# Shaping a minibinder to a Nostoc response regulatory domain

The target was a response regulatory domain-containing protein from an unclassified Nostoc: MSDDQEMPNGNGELLLVVDDEAAIREITTTSLESYNYQIISASDGIEAIALYAQNQDKIKVVIIDMMMPKMDGATTIHTLQKMNPKLPIIAVSGLTTSKQVFIDKTSQHTTFLSKPYTVQELLKTLQLVLRQK

The starting design was a 74-residue minibinder: SKDKEENLKKILKVVIILAEVFLPDDGELIKKVEEVLESDDPEDMEEIIEEVPKNSGNEDLKEAVEKIMKLFSQ

Predicted complex (target, then binder):
């Protein structure tokens, strides 16, 4: 099966990308910007919370890695969802066990994306989440 | 200014939520921060933002509030 189908562009939606690995943040940002998304990025959960608080009405989706040092992804998602219970979140995880721990702390507006994933898989997940109202 | 007051309110709302996450059993602190938010006094807001991390005894909360303040000051 080919992954060479063109993906449709976004509509300039602002996304918050959270990952402690700078290379991942850069690749994700560059890929999503090429599809007409606007990106702000955070290297940890506290930075993500601060950026969300400053841009709450503008940020449409948060894409967040579950395995971060200090303040992990589950705690960060919990905090963000206390700020906005309807905030769509894409949680990126490489472990099934992380999903089970995560379910105990998150709301129904969280969608999981397993590592490794392609840009096409991220874009499809993003489009699905943006269509939910 | 109105922009400064709005930022202080945003910071206090974040601090309340962080306190609930890091100090779920400290209802007195959370109520104190909520009262300052309702008072709408910028000097009281600035004071409590500085006092919460010092008085909490929780280093994770202290680091979080300090980082929040730094990011809002940019």
């Amino acid at each position: 099966m080919s992954d060479d189908q063109e993906m449709p562009n976004g509509n300039g939606e602002l996304l918050l990308v959270v990952d402690d690995e700078a290379a991942i943040r850069e690749i994700t940002t560059t890929s999503l910007e090429s599809y007409n998304y606007q990106i702000i990025s955070a290297s940890d959960g506290i930075e993500a919370i601060a950026l969300y608080a400053q841009n709450q009405d503008k940020i449409k989706v948060v894409i967040i890695d579950m395995m971060m040092p200090k303040m992990d992804g589950a705690t960060t998602i919990h905090t963000l969802q206390k700020m906005n219970p309807k905030l769509p979140i894409i949680a990126v995880s490489g472990l099934t066990t992380s999903k089970q721990v995560f379910i105990d702390k998150t709301s129904q507006h969280t969608t999981f994306l397993s590592k490794p994933y392609t840009v096409q898989e991220l874009l499809k997940t993003l489009q699905l989440v943006l269509r939910q109202k | 200014s109105k922009d400064k007051e709005e930022n202080l309110k945003k910071i206090l709302k974040v601090v309340i939520i962080l306190a609930e996450v890091f100090l779920p059993d400290d209802g007195e602190l959370i109520k104190k921060v909520e009262e300052v938010l309702e008072s709408d006094d910028p000097e009281d807001m600035e004071e409590i933002i500085e006092e919460v991390p010092k008085n909490s005894g929780n280093e994770d909360l202290k680091e979080a509030v300090e980082k929040i303040m730094k990011l809002f000051s940019q």

The site was largely helical. The target's Ile46 to Gln54 mainly faced binder helix 4, while its Thr75 to Met83 and the loop residue Met71 faced helix 1. Every structure and change in binding came from computer prediction, with nothing measured at the bench. Each candidate was built on, and compared with, the best design so far, called the template.

## The two contact helices

The first candidate, E20Q with F22I, left predicted affinity about unchanged. Gln20 gave up the salt bridge to the target's Lys82, and Ile22 lost the phenylalanine's contact with target Met71. Apparently neither was essential here, but the template stayed.

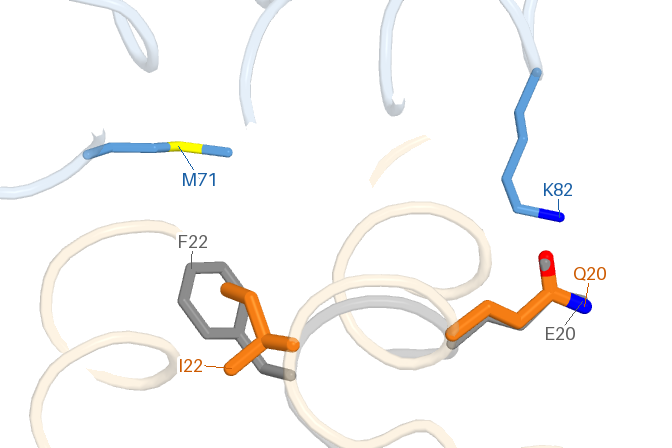
E20Q and F22I beside target Met71 and Lys82, with old side chains gray, new ones orange and target residues blue. Dashes in these pictures mark polar contacts in a single prediction; the text follows the consensus of the predictions, so the two can differ.

With K67H and I68V, predicted affinity fell sharply. Lys67 had formed a salt bridge with the target's Asp44 and rested on its Ile46, while Ile68 had covered Ile46 and Ala50. No reliable binding arrangement emerged, so the cause remained unclear.

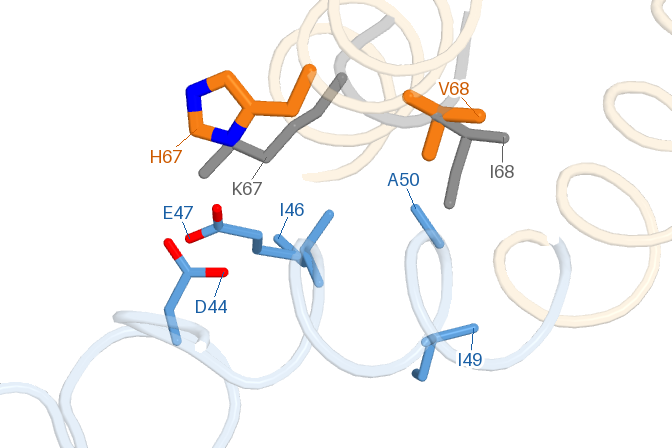
K67H and I68V with target Asp44, Ile46, Glu47 and Ala50.

V14T with D40G performed about as well as the template in silico and was not kept. Thr14 settled against the target's Ala53, which valine had only grazed. Binder position 40, in a loop, made no lasting contact either way.

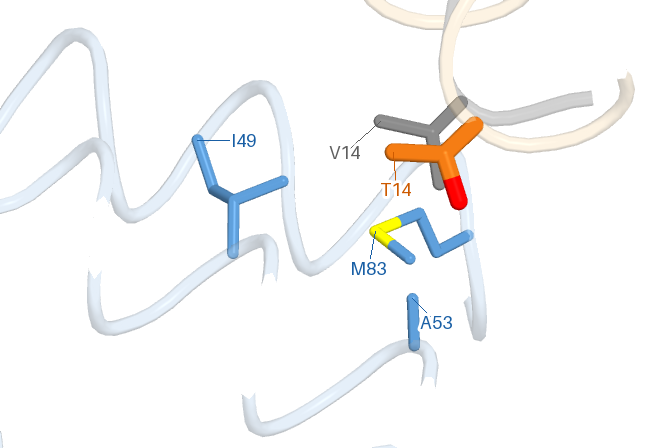
V14T near target Ile49, Ala53 and Met83.

K67Y with L71Y made a poorer predicted binder. Tyr67 lay against the target's Ile46 and Glu47 without the Asp44 salt bridge. Tyr71 hydrogen-bonded to target Glu47 but lacked leucine's backbone hydrogen bond to Gln54. The new contacts may not have repaid those lost.

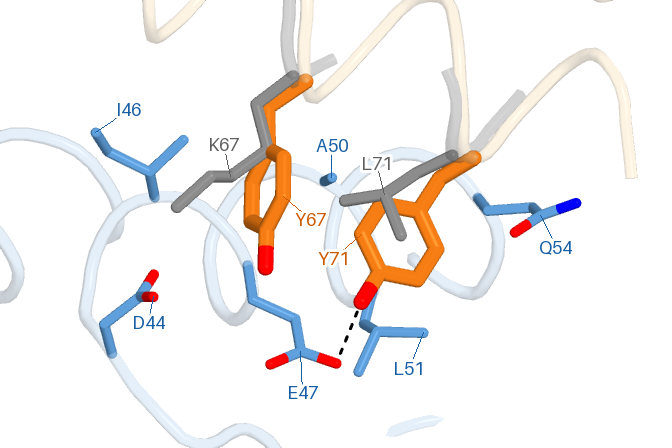
K67Y and L71Y with target Asp44, Ile46, Glu47 and Gln54.

L18F with F72H underperformed in silico. Leu18 had only brushed the target, whereas Phe18 reached its Ile46, Ile49 and Met71. His72 hydrogen-bonded to target Gln54 but left Ala53, and binder residues 17, 68 and 71 also lost contacts. The larger residue at 18 may have pushed the surfaces apart.

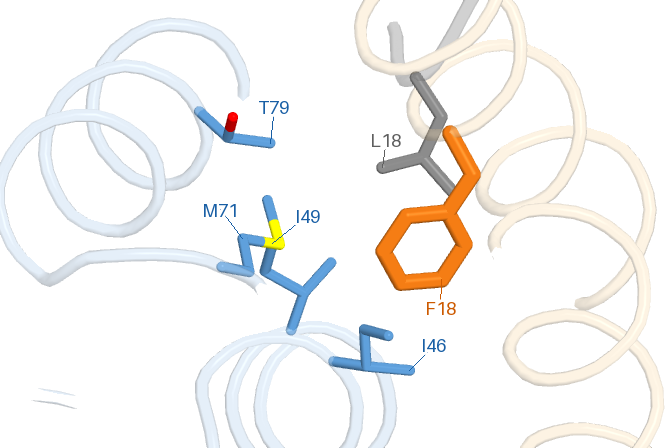
L18F among target Ile46, Ile49, Met71 and Thr79.

Predicted affinity also fell with E63K and F72Y. Lys63 lost glutamate's faint contact with the target's Lys70, where like charges would repel. Tyr72 kept target Gln54 but, like histidine, lost Ala53.

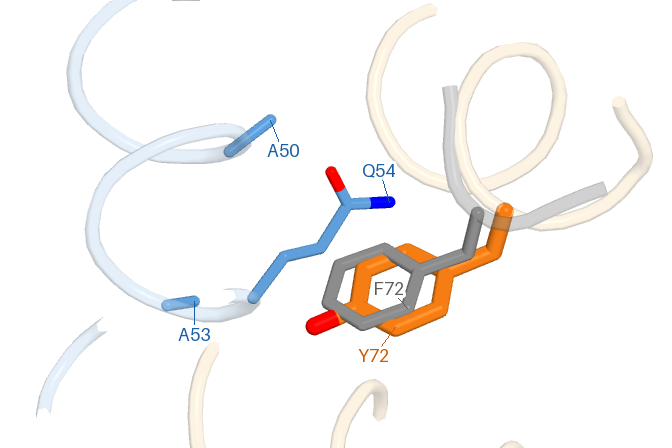
F72Y beside target Ala50, Ala53 and Gln54.

I17V with L18Y gave a far poorer predicted binder. Ile17 had sat against the target's Thr79, Lys82 and Met83, but this candidate could not be placed with confidence. Crowding by a ring at binder position 18 was again a possibility.

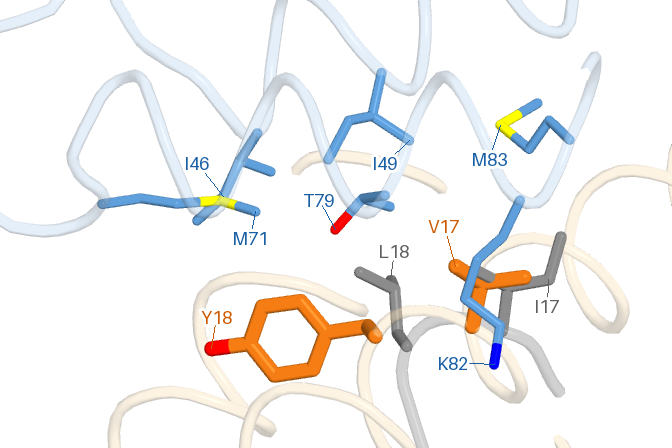
I17V and L18Y with target Ile49, Thr79, Lys82 and Met83.

V14T with I17V outperformed the template in silico and replaced it. Val17 kept isoleucine's partners, Thr14 still only skimmed the target, and Glu20 gained packing against target Lys82. Trimming position 17 may have let helix 1 sit more snugly, although neither substitution was tested alone.

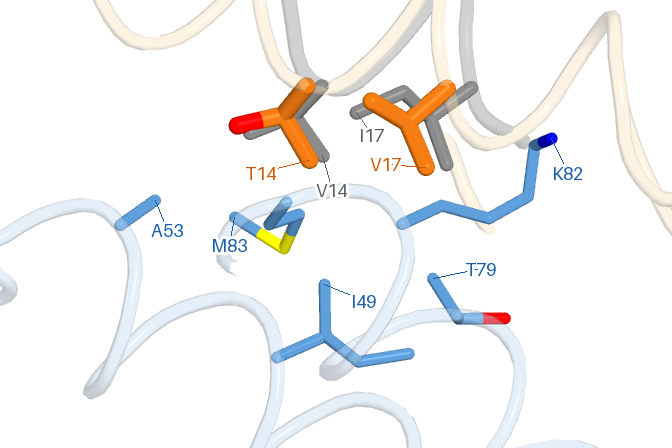
V14T and I17V with target Ala53, Thr79, Lys82 and Met83.

## Around the target's Thr79 and Ala53

V17M with F22I lowered predicted affinity steeply, and no dependable complex was found. Since F22I had been tolerated in the first candidate, suspicion fell on the long methionine, placed where valine had fitted against the target's Thr79, Lys82 and Met83.

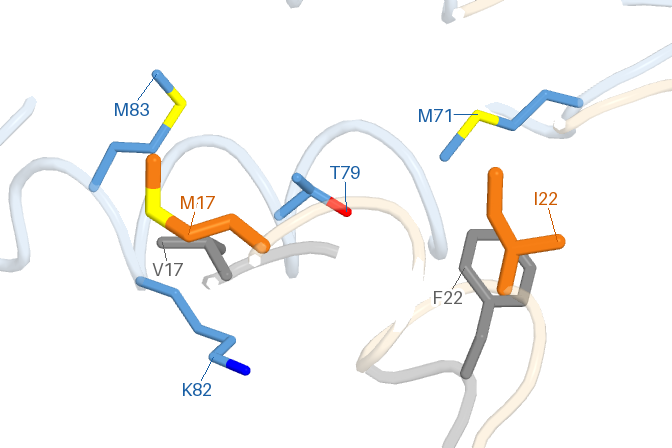
V17M and F22I with target Met71, Thr79, Lys82 and Met83.

E20D with F72T underperformed badly in silico. Asp20 preserved both the packing and the salt bridge with the target's Lys82, while Thr72 touched Gln54 but no longer Ala53. Losing the broad nonpolar ring seemed the likelier cause.

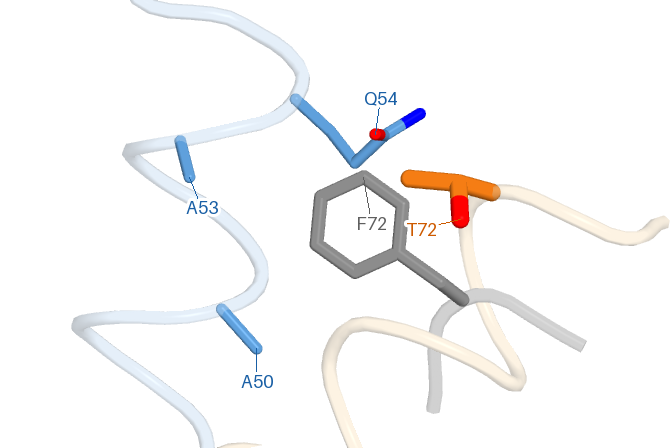
F72T beside target Ala50, Ala53 and Gln54.

V21T with F22Q was a poorer predicted binder. Valine had rested on the target's His78 and Thr79, and phenylalanine on its Met71. Both replacements hydrogen-bonded to target Thr79, and Gln22 also to the backbone of Thr75, while Glu20 lost its packing on Lys82. Polar groups must shed water to form such bonds, which may have cancelled their benefit.

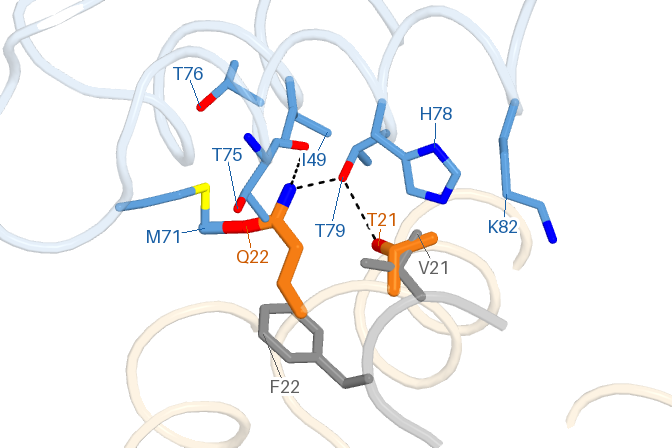
V21T and F22Q with target Met71, Thr75, His78 and Thr79.

For V17I with L18F, predicted affinity dropped a long way. Phe18 reached the target's Ile46 and Ile49, but Ile17 retained only Met83, and Phe72 came away from Ala53. Extra bulk on helix 1 again appeared to disturb contacts elsewhere.

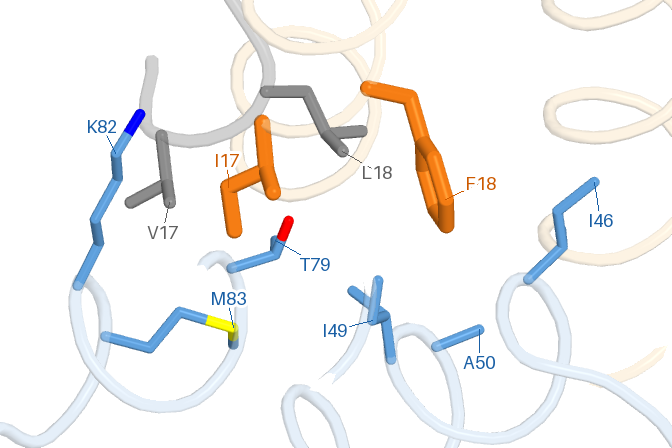
V17I and L18F with target Ile46, Ile49, Thr79 and Met83.

A64M with F72Y produced a much poorer predicted binder. Met64 added the target's Met71 to alanine's contact with Ile46, while Tyr72 once more lost Ala53. The recurring loss pointed toward tyrosine, though methionine could have contributed.

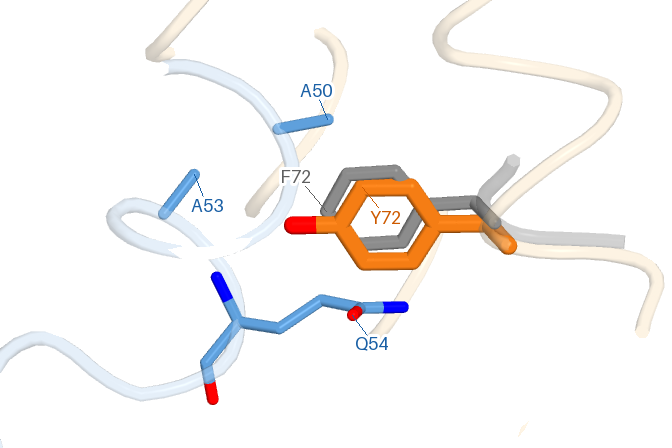
F72Y near target Ala50, Ala53 and Gln54.

## Along the target's Ile46 to Gln54

K10E with K67F fell far behind the template in silico. Glu10 traded lysine's hydrogen bond to the backbone of target Gln54 for one to Gln56. Phe67 spread across the target's Ile46, Glu47 and Ala50 without the Asp44 salt bridge. Both substitutions removed positive charge, which may have mattered against an acidic target.

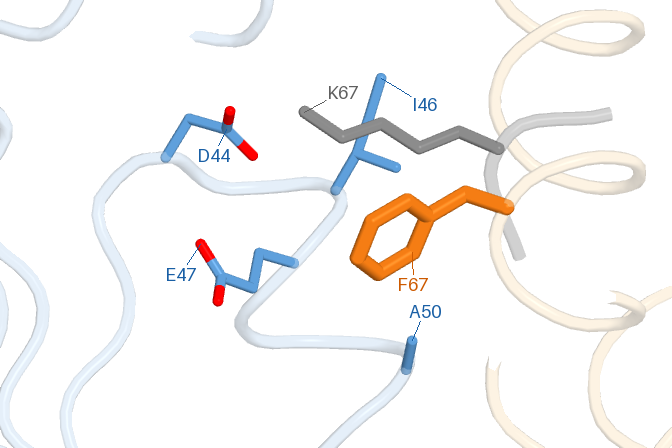
K67F with target Asp44, Ile46, Glu47 and Ala50.

With D60N and I68T, predicted affinity rose, and this candidate became the template. Asn60 touched the target's Ile46, where aspartate had made no stable contact. Thr68 kept only Ala50, giving up Ile46 and Ile49, while binder residues 14, 18 and 21 gained packing. Removing a negative charge may have helped, or the helices may have reseated. Lys67 lost its bridge to target Asp44, so that bridge appeared dispensable.

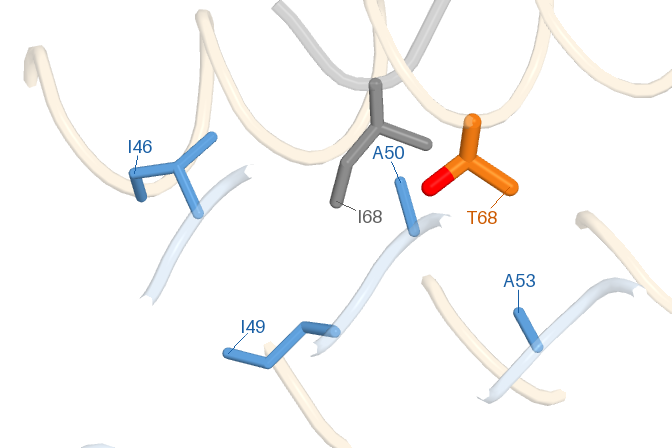
I68T with target Ile46, Ile49, Ala50 and Ala53.

L71K with F72L underperformed severely in silico, and its position on the target was uncertain. Leu71 and Phe72 had together covered the target's Ala50, Leu51, Ala53 and Gln54. A charged side chain and a smaller, ringless one plausibly suited this mostly nonpolar patch poorly.

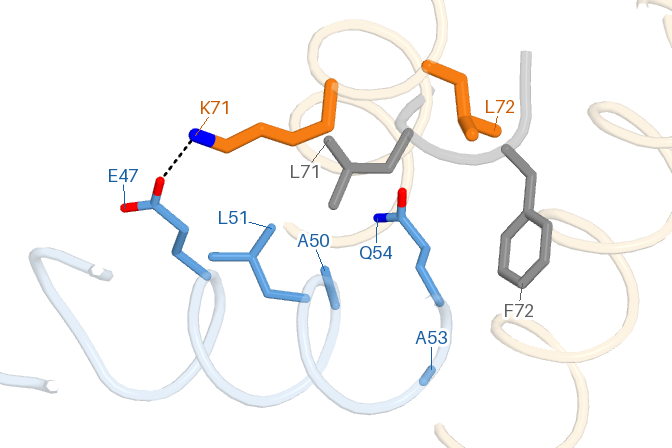
L71K and F72L with target Ala50, Leu51, Ala53 and Gln54.

A64I with L71V was a better predicted binder and was carried forward. Ala64 had by now only grazed the target's Ile46, whereas Ile64 packed against Ile46, Ile49 and Met71. Val71 shifted from target Ala50 toward Gln54, keeping Leu51 and the backbone hydrogen bond. Filling the hydrophobic patch was an appealing explanation, but the two substitutions shared the result.

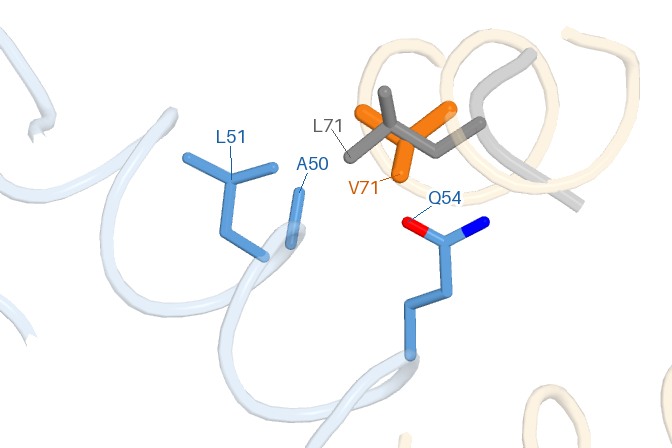
L71V beside target Ala50, Leu51 and Gln54.

## The binder's loop and helix 3

D40G with M45L sent predicted affinity sharply down. Neither position held a contact with the target before or after, yet Val17 lost target Lys82, Val21 lost His78 and Ile64 lost Ile46. Because D40G had been tolerated earlier, Leu45 in helix 3 may have altered the binder's internal packing; direct contacts offered no explanation.

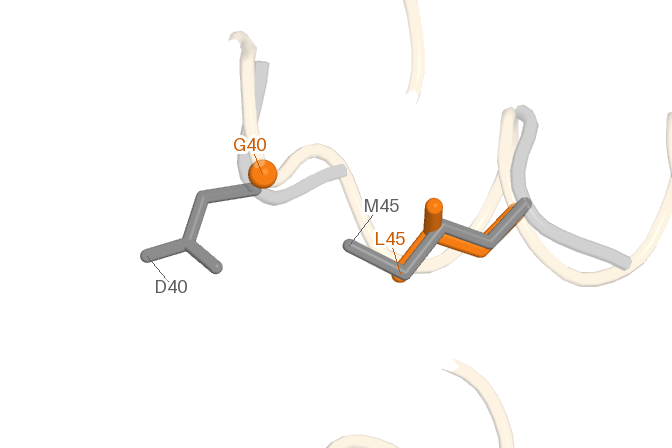
D40G and M45L, with the old binder laid onto the new pose.

## The assembled interface

The best design carried V14T, I17V, D60N, A64I, I68T and L71V. It was a far better predicted binder than the starting design, with a confidently modelled interface.

Its sequence was: SKDKEENLKKILKTVIVLAEVFLPDDGELIKKVEEVLESDDPEDMEEIIEEVPKNSGNENLKEIVEKTMKVFSQ

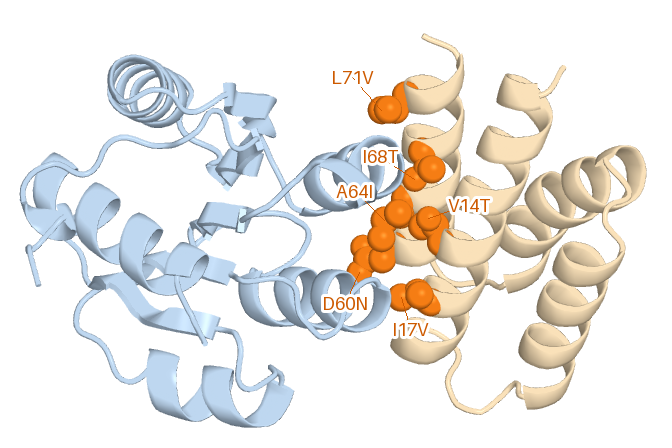
The final complex, with the target pale blue, the binder pale orange and side chains that differ from the start as orange spheres.

Because substitutions came in pairs, the preferences at individual positions remained inferences. On helix 1, the predictions favored compact side chains: Thr14 against the target's Ala53 and Met83, Val17 against Lys82 and Met83, and Val21 against His78 and Thr79. Glu20 paired with target Lys82 and Phe22 covered Met71 and Thr75, though both could be replaced in one candidate without evident cost.

On helix 4, they favored neutral Asn60 and branched, hydrophobic Ile64 near the target's Ile46, Ile49 and Met71, then Lys67 along Ile46 and Glu47, small Thr68 over Ala50, and Val71 at Leu51 with a backbone hydrogen bond to Gln54. Phe72 spanned target Ala53 and Gln54, and every candidate replacing it underperformed in silico.

The predictions argued against longer side chains at binder position 17, rings at 18 or 67, polar replacements at 21 and 22 together, and casual changes to Met45. Above all, they favored closely fitted, mostly nonpolar packing across both helices over added bulk or extra hydrogen bonds.